Interviewer: The target is a tRNA adenosine deaminase from Actinomycetes: MTVLDHGDDDSGDFAAIAYREEEYWDVDLLPVTLTHDLKGLIHALRQQPSISGSLGLVSVGDDFFIIVRVYGEDVSLFLSDVTASVDWQVARDVLDYLDIDQPDDDDLDQVLPAGDLSIVADLGLDEMELGALAGDLDLYPDEVLASVSERLGFAQSFQRVLDGMG

The starting binder is a nanobody: EVQLVESGGGLVQPGGSLTLSCAASGFTVSDANSAWYRQAPGKKRELVAGINRAGSTKYADSVKGRFTISRDNAKNSVYLQMNSLRAEDTAVYYCAALRFLYNGLITQLYWGQGTLVTVSS

Modelled complex:
Amino acid sequence: MTVLDHGDDDSGDFAAIAYREEEYWDVDLLPVTLTHDLKGLIHALRQQPSISGSLGLVSVGDDFFIIVRVYGEDVSLFLSDVTASVDWQVARDVLDYLDIDQPDDDDLDQVLPAGDLSIVADLGLDEMELGALAGDLDLYPDEVLASVSERLGFAQSFQRVLDGMG
Amino acid sequence: EVQLVESGGGLVQPGGSLTLSCAASGFTVSDANSAWYRQAPGKKRELVAGINRAGSTKYADSVKGRFTISRDNAKNSVYLQMNSLRAEDTAVYYCAALRFLYNGLITQLYWGQGTLVTVSS
Repeated sequence: MTVLDHGDDDSGDFAAIAYREEEYWDVDLLPVTLTHDLKGLIHALRQQPSISGSLGLVSVGDDFFIIVRVYGEDVSLFLSDVTASVDWQVARDVLDYLDIDQPDDDDLDQVLPAGDLSIVADLGLDEMELGALAGDLDLYPDEVLASVSERLGFAQSFQRVLDGMG
Repeated sequence: EVQLVESGGGLVQPGGSLTLSCAASGFTVSDANSAWYRQAPGKKRELVAGINRAGSTKYADSVKGRFTISRDNAKNSVYLQMNSLRAEDTAVYYCAALRFLYNGLITQLYWGQGTLVTVSS
């Protein structure tokens, strides 16, 4: 399933929030400016009540994705590719939050996810499964997040939100 | 250099059994999370079975009770015992490993080349 146009511009970048106040998930788009503002993203997630915490889903073109989970004061982060920190401040901010130094030159020729691989394991996508999705070279970042949404049970809401982006 | 080499695939009749092997080199298999995935023609690659560093296992619902994943640290290998095979199990089976780097804060995924399992009468 192809969620967004994978052309040579950044019109497909997005930030979304997924949350549950009752038994069903809701998904909304967040301002696209939050694709480069980690502090603002965490703040927005913290304002939304959610039974198991709220999820921030960030997709940047063909480059990378970020998952953020906020439950009260607890913040968990997953970055799909540490090499994004070379060109993208939001990715560097994730590494700084995790207290991870800038990758060495030897690491920069590899796709290396960083952070909490178990970030949504209690919600139905364990660390092996998330790692496999993040490392799948045939999938774009938004396709990975669509697979995440399917496993967690909000695929229809996620697709509806992305269809509305035009 | 990290390599995962699968073997043991082949043609088998429904109800039969096969053991798939995945020989790992370039890393210690007990330090990684390992899994078997499969992909049938026209379908997405799906998790079949996983075993984490602590030895805990997970299985897809479609294979529970029929398949068993195991790890042999002395041989640096991962196995998938497949029993009571069905036509629906026909697929290319891939071994995958997630290595944990930088004190577990960074991971890297490796795949084997795949081994074909055909279940047909």

How does it sit?

Designer: Every structure and binding effect here is inferred by computation, not observed. With each chain numbered sequentially, the binder's CDR3 loop forms backbone hydrogen bonds with target Pro113 and Gly115, and its Ile106 nestles against target Val82, Ile100, Leu112 and Ala114. Binder Ala35, Tyr37, Leu98 and Leu109 gather around target Met128. Binder Asn33 hydrogen-bonds to target Glu127, and binder Lys58 forms a salt bridge with target Asp126.

Interviewer: Assess whether p.Asn33Ile/p.Tyr102Asp in the binder damages predicted binding.

Designer: It doesn't; predicted binding is about level, and the starting design remains the incumbent. In CDR1, Ile33 trades the hydrogen bond for packing against target Glu127 and Met128. CDR3 position 102 has no stable contact either way. Losses elsewhere, including the backbone bond to target Gly115, may offset the new packing.

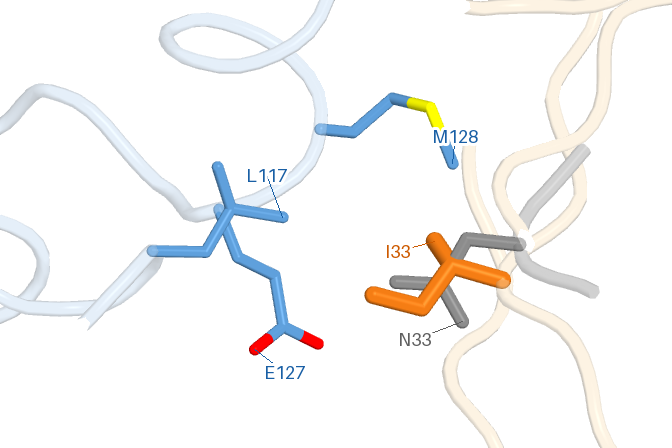
Binder p.Asn33Ile, old side chain gray and new orange, with target Leu117, Glu127 and Met128 in blue. These views use one predicted model apiece and draw its polar contacts as dashes; the description keeps to bonds found in a majority of the models.

Interviewer: How would you describe the impact of p.Leu109Phe/p.Tyr110His?

Designer: Positive, by prediction, so this becomes the incumbent. In CDR3, Phe109 covers target Met128, Gly131 and Ala132 as leucine did, perhaps more fully with its broad ring. Binder position 110 stays unengaged, while binder Phe100 now meets target Glu127. Neither substitution can be credited alone.

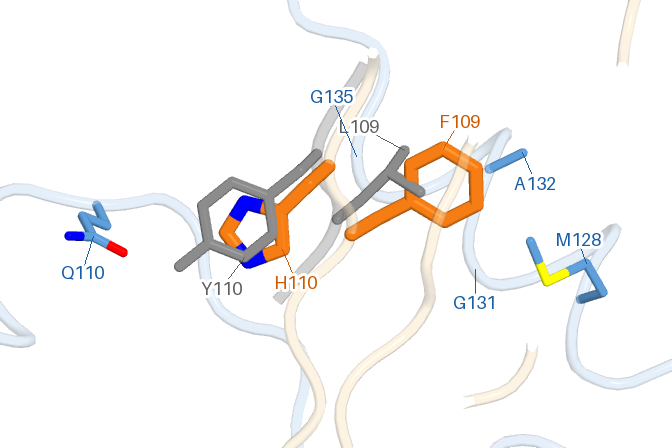
Binder p.Leu109Phe/p.Tyr110His with target Met128, Gly131 and Ala132.

Interviewer: Does p.Ile106Thr/p.Thr107Arg push predicted affinity up or down?

Designer: Far down, with no reliable placement modelled. Threonine probably fills Ile106's hydrophobic site poorly, and arginine may disturb the neighbouring backbone bond to target Pro113.

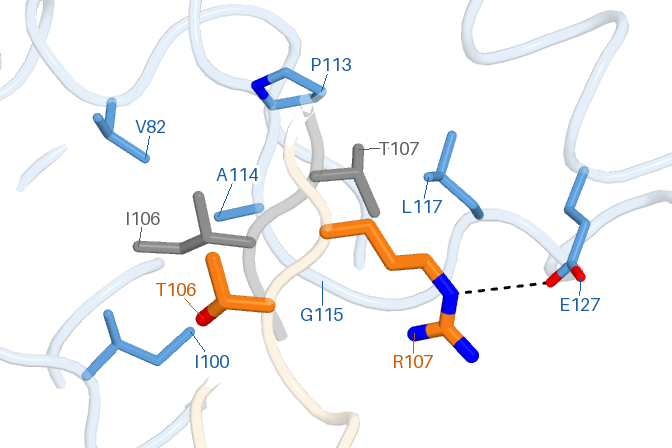
Binder p.Ile106Thr/p.Thr107Arg with target Val82, Ile100 and Pro113.

Interviewer: Is p.Ile106Trp/p.Gln108Lys/p.Phe109Arg damaging?

Designer: It isn't; predicted binding improves, and all three carry forward. The pose shifts. Trp106 leaves isoleucine's site to lie against target Pro113 and Leu117, hydrogen-bonding to the backbone of Leu112, Pro113 and Gly115. Where Gln108 bonded to target Gln110, Lys108 pairs with that residue's backbone and also bonds to the backbone of target Asp109. Arg109 exchanges phenylalanine's packing for a bond to target Gly131's backbone. Around target Met128, binder Asn33 and Leu47 replace Ala35 and Leu98. Added backbone bonding and positive charge plausibly suit this acidic surface.

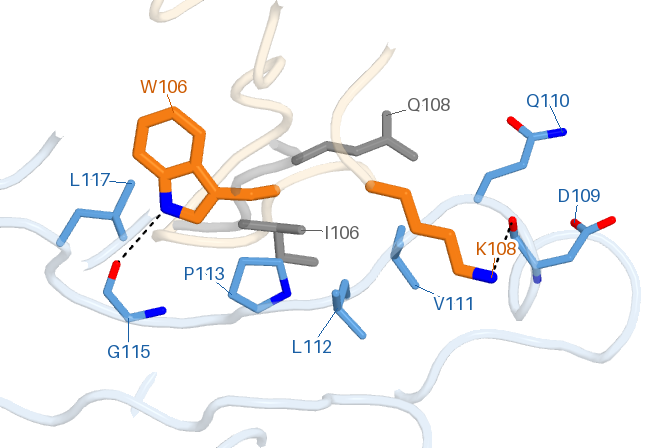
Binder p.Ile106Trp/p.Gln108Lys with target Asp109, Gln110, Pro113 and Leu117.

Interviewer: What impact does p.Tyr102Gly/p.Arg109Phe have?

Designer: Strongly negative, the prediction suggests, and the binding mode becomes uncertain. In the incumbent, Tyr102 now rests on target Ile100 and bonds to the backbone of target Asp101. Glycine removes that ring, while phenylalanine lacks arginine's hydrogen-bonding side chain.

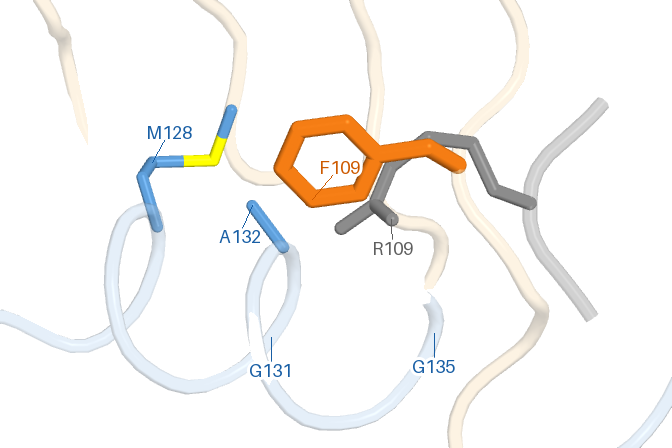
Binder p.Arg109Phe with target Met128, Gly131 and Ala132.

Interviewer: Which way does p.Asn33Asp/p.Thr107Ser/p.Arg109Phe move expected affinity?

Designer: Down, so the incumbent stays. Asp33 loses the hydrogen bond to target Glu127 and puts a like charge beside it. Ser107, like threonine, only grazes the target. Phe109 packs against target Met128 and Ala132 but gives up the Gly131 bond, and binder Tyr102 slips off target Ile100. Any of these losses could contribute.

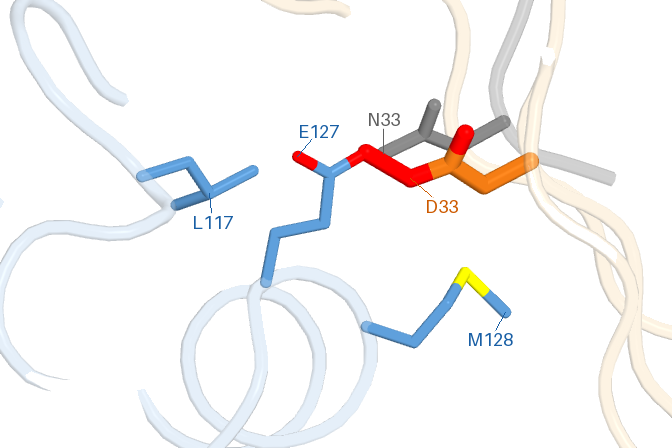
Binder p.Asn33Asp with target Glu127 and Met128.

Interviewer: Assess whether p.Ser34Phe/p.Ile51Phe/p.Leu101Val does harm.

Designer: It does; predicted binding suffers badly, and no convincing complex emerges. The original residues, one in each CDR, merely brush target Met128 or Val111, so contacts don't explain it. The bulky rings might disrupt the nanobody's own packing.

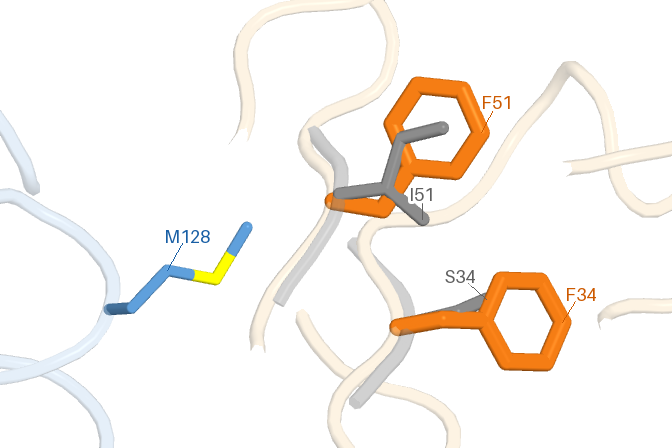
Binder p.Ser34Phe/p.Ile51Phe overlaid on the earlier pose, with target Met128.

Interviewer: How would you describe the effect of p.Ile51Phe/p.Tyr102Leu?

Designer: Very negative in the model, with no dependable pose. Leucine lacks the ring and hydroxyl that tyrosine offers target Ile100 and Asp101. But Phe51 in CDR2 recurs from the previous mutant, so either could be responsible.

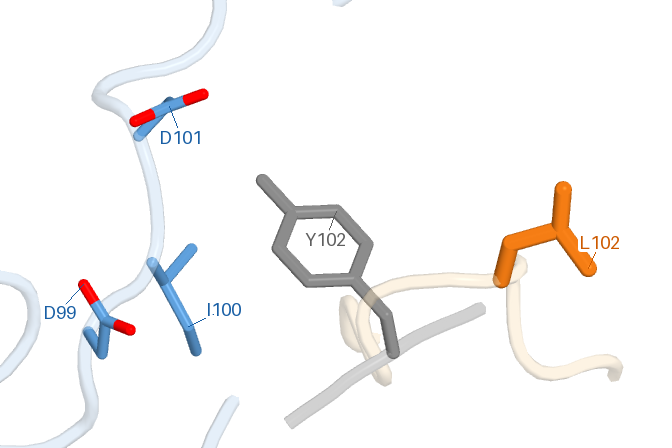
Binder p.Tyr102Leu overlaid on the earlier pose, with target Ile100 and Asp101.

Interviewer: I'd welcome your opinion on whether p.Asn103Trp/p.Leu105Tyr raises or lowers predicted affinity.

Designer: It lowers it sharply, leaving the placement unresolved. In the incumbent's CDR3, Asn103 bonds to the backbone of target Asp99, and Leu105 sits against target Val82, Ile100 and Val111. Larger aromatics may not fit there.

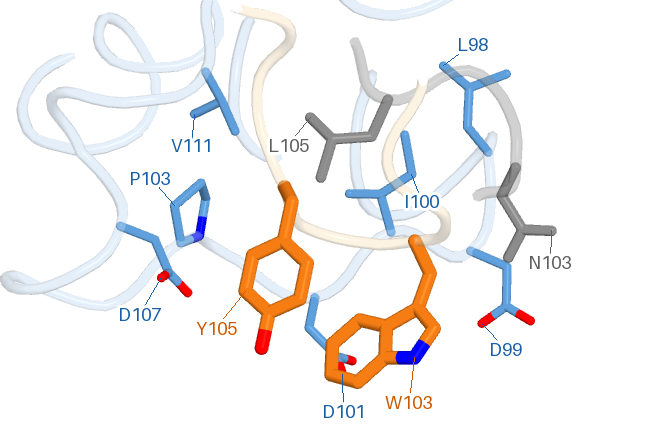
Binder p.Asn103Trp/p.Leu105Tyr overlaid on the earlier pose, with target Asp99, Ile100 and Val111.

Interviewer: Does p.Asn33Tyr/p.Leu101Tyr/p.Gly104Thr hurt?

Designer: It does; computed binding falls steeply, without a trustworthy pose. Binder Gly104 pairs backbones with target Gly115, a close approach that a side chain could obstruct. Tyr33 might also crowd target Glu127 and Met128, whereas binder Leu101 has little contact to lose.

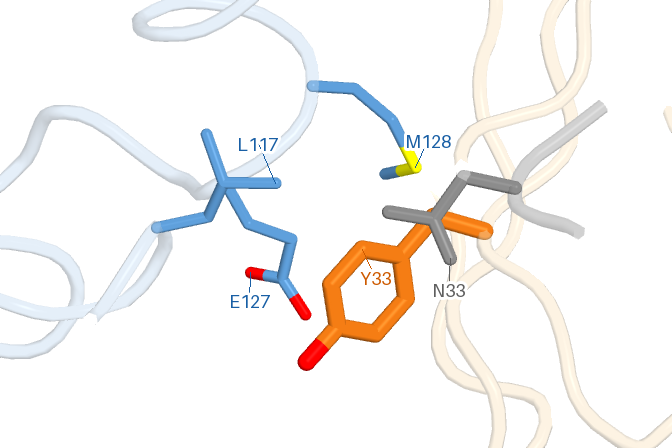
Binder p.Asn33Tyr with target Glu127 and Met128.

Interviewer: What is the impact of p.Asn33Asp/p.Phe100Tyr/p.Thr107Ser?

Designer: Positive, as computed, making this the incumbent. Asp33 packs against target Glu127 and Met128, despite the like charge and lost hydrogen bond. In CDR3, position 100 has no lasting contact before or after, and 107 stays marginal, so contacts don't explain the gain. Asp33 and Ser107 fare worse in the earlier mutant with Phe100 and Phe109, suggesting that Tyr100, Arg109 or both matter.

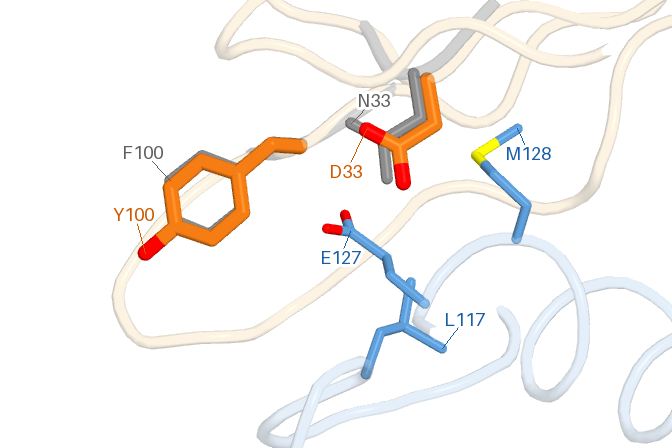
Binder p.Asn33Asp/p.Phe100Tyr with target Leu117, Glu127 and Met128.

Interviewer: Up or down for p.Leu101Phe/p.Asn103Asp/p.Ser107Asp?

Designer: Predicted affinity goes far down, and the binder finds no clear seat. Asp103 cannot donate asparagine's side-chain hydrogen bond near target Asp99. Binder positions 101 and 107 have little contact beforehand, but added carboxylates may be repelled by this acidic target.

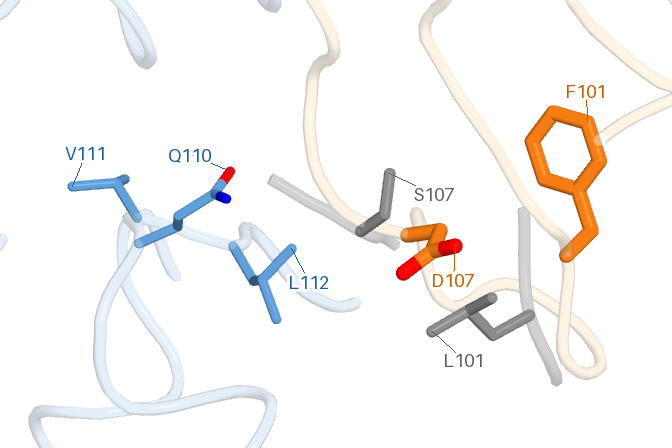
Binder p.Leu101Phe/p.Ser107Asp with target Gln110, Val111 and Leu112.

Interviewer: Assess whether p.Asn103Val/p.Arg109Asn weakens modelled binding.

Designer: It does, severely, and the pose is unreliable. Both original residues bond to the target's backbone, at Asp99 and Gly131. Valine's side chain has no donor, and asparagine may be too short to replace arginine.

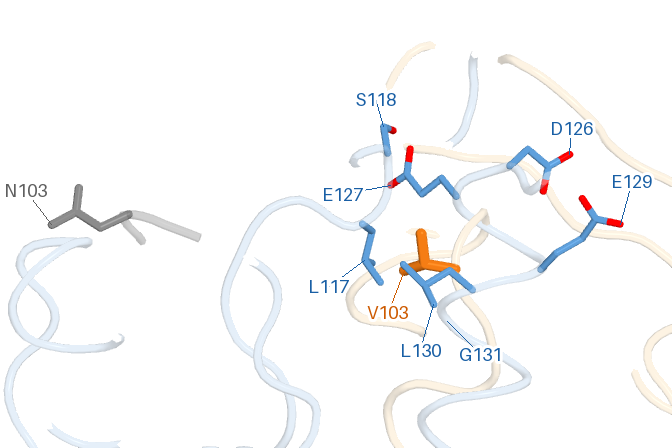
Binder p.Asn103Val overlaid on the earlier pose, with target Leu117, Asp126 and Glu127.

Interviewer: How would you rate p.Asp33Asn/p.Trp106Ile/p.Lys108Gln?

Designer: Heavily negative, by prediction, with no settled arrangement. All three restore starting residues, removing Trp106's packing against target Pro113 and Leu117 and Lys108's against target Asp109 and Gln110. Residues that suit the starting pose apparently need not suit the altered loop.

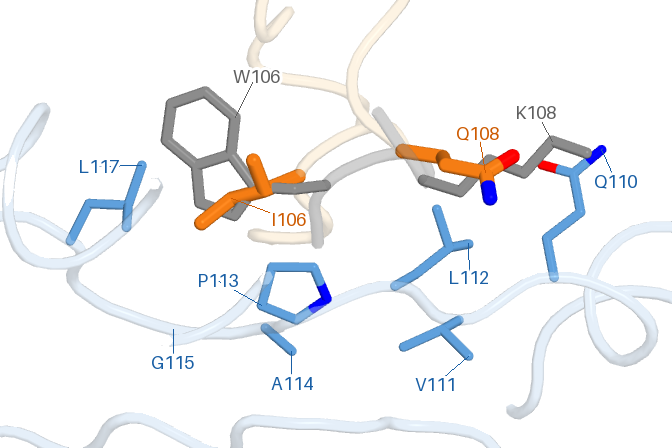
Binder p.Trp106Ile/p.Lys108Gln with target Gln110, Pro113 and Leu117.

Interviewer: Where does p.Asn103Arg/p.Gly104Ile/p.Leu105Val send expected affinity?

Designer: Steeply down; no credible complex is modelled. This stretch holds the bonds to target Asp99 and Gly115 and the packing around target Val82. Branched isoleucine may distort the loop, while shorter valine may underfill leucine's site.

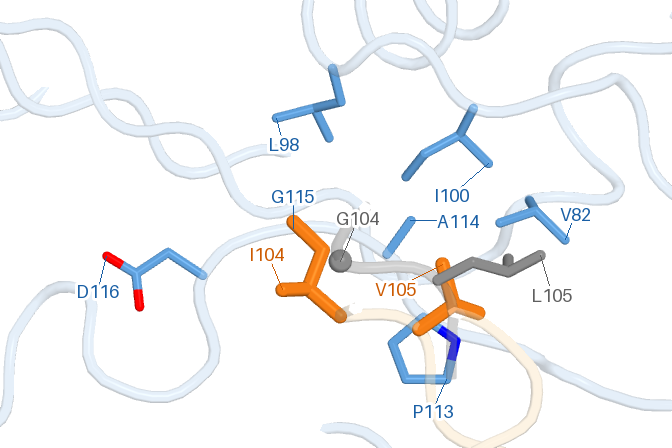
Binder p.Gly104Ile/p.Leu105Val with target Val82, Ile100 and Gly115.

Interviewer: Is p.Gly50Asp/p.Leu105Tyr harmful?

Designer: It is; predicted binding suffers greatly, and placement is doubtful. Gly50 in CDR2 skims target Met128, where a charge may be unwelcome. Tyr105 again may overfill the hydrophobic site at target Val82, Ile100 and Val111.

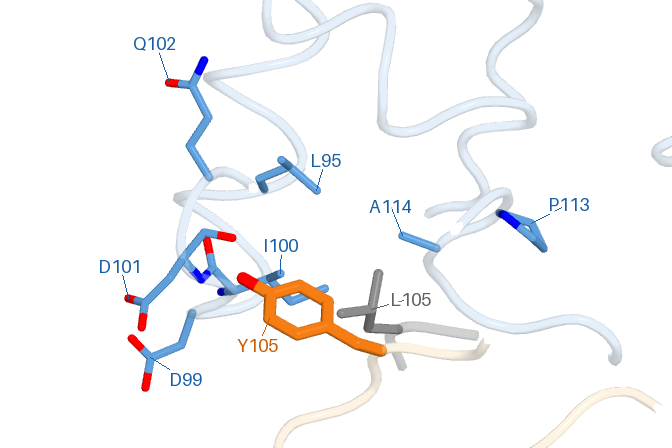
Binder p.Leu105Tyr overlaid on the earlier pose, with target Ile100, Pro113 and Ala114.

Interviewer: Describe the impact of p.Ile51Asp/p.Trp106Thr/p.Lys108Gln.

Designer: Very negative, the model suggests, with no firm pose. Threonine cannot match tryptophan's coverage of target Pro113 and Leu117, and glutamine removes the positive charge beside target Asp109. Asp51, hardly at the interface, may destabilize the nanobody itself.

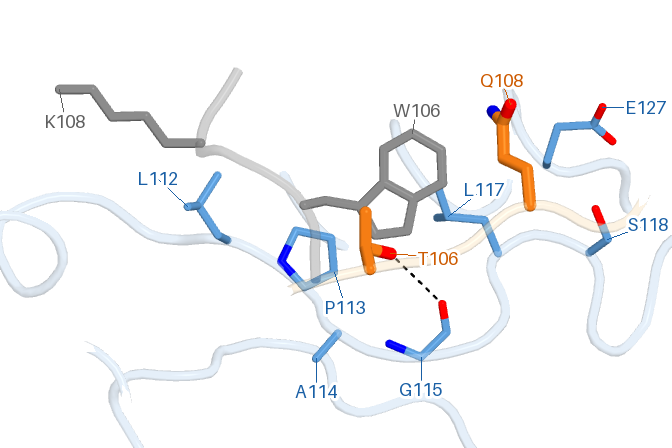
Binder p.Trp106Thr/p.Lys108Gln with target Leu112, Pro113 and Leu117.

Interviewer: Does p.Asn103Ser/p.Ser107Phe/p.Lys108Gln push computed affinity up or down?

Designer: Far down, with the binding mode undefined. Ser103 may fall short of target Asp99, Phe107 adds bulk beside the paired backbones, and Gln108 again removes lysine's charge. Their shares cannot be separated.

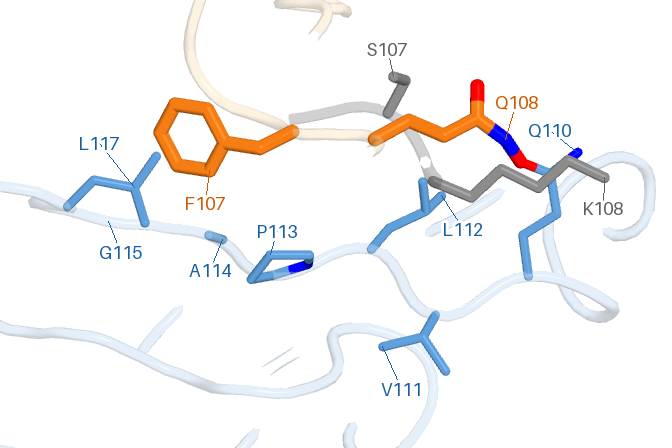
Binder p.Ser107Phe/p.Lys108Gln with target Gln110, Val111, Leu112 and Pro113.

Interviewer: Which design is best overall?

Designer: The incumbent carrying p.Asn33Asp/p.Phe100Tyr/p.Ile106Trp/p.Thr107Ser/p.Gln108Lys/p.Leu109Arg/p.Tyr110His. It is predicted to bind far better than the start, with a confidently modelled interface: EVQLVESGGGLVQPGGSLTLSCAASGFTVSDADSAWYRQAPGKKRELVAGINRAGSTKYADSVKGRFTISRDNAKNSVYLQMNSLRAEDTAVYYCAALRYLYNGLWSKRHWGQGTLVTVSS

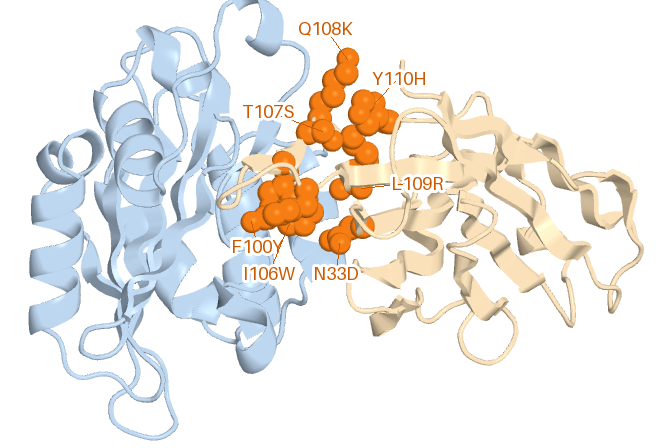
The whole final complex, target pale blue and binder pale orange, with side chains changed from the start as orange spheres.

Interviewer: What does this target want from a binder?

Designer: The predictions favor a CDR3 that hydrogen-bonds along the target's backbone while covering its hydrophobic patches. On the binder, that means aromatic Tyr102, a compact donor at Asn103, glycine at 104, aliphatic Leu105, a broad ring at Trp106, and long, basic Lys108 and Arg109. Outside that loop, binder Asp33 packs against target Met128, binder Asn52 bonds to target Glu127, and binder lysines form salt bridges: Lys44 with target Asp136, and Lys58 with target Asp126 and Glu129.

Because the substitutions come in groups, individual preferences remain inferences. Still, the predictions disfavor shrinking binder positions 102 or 106, replacing 103 to 105, neutralizing 108 or 109, and adding bulk or charge at 50, 51 or 107.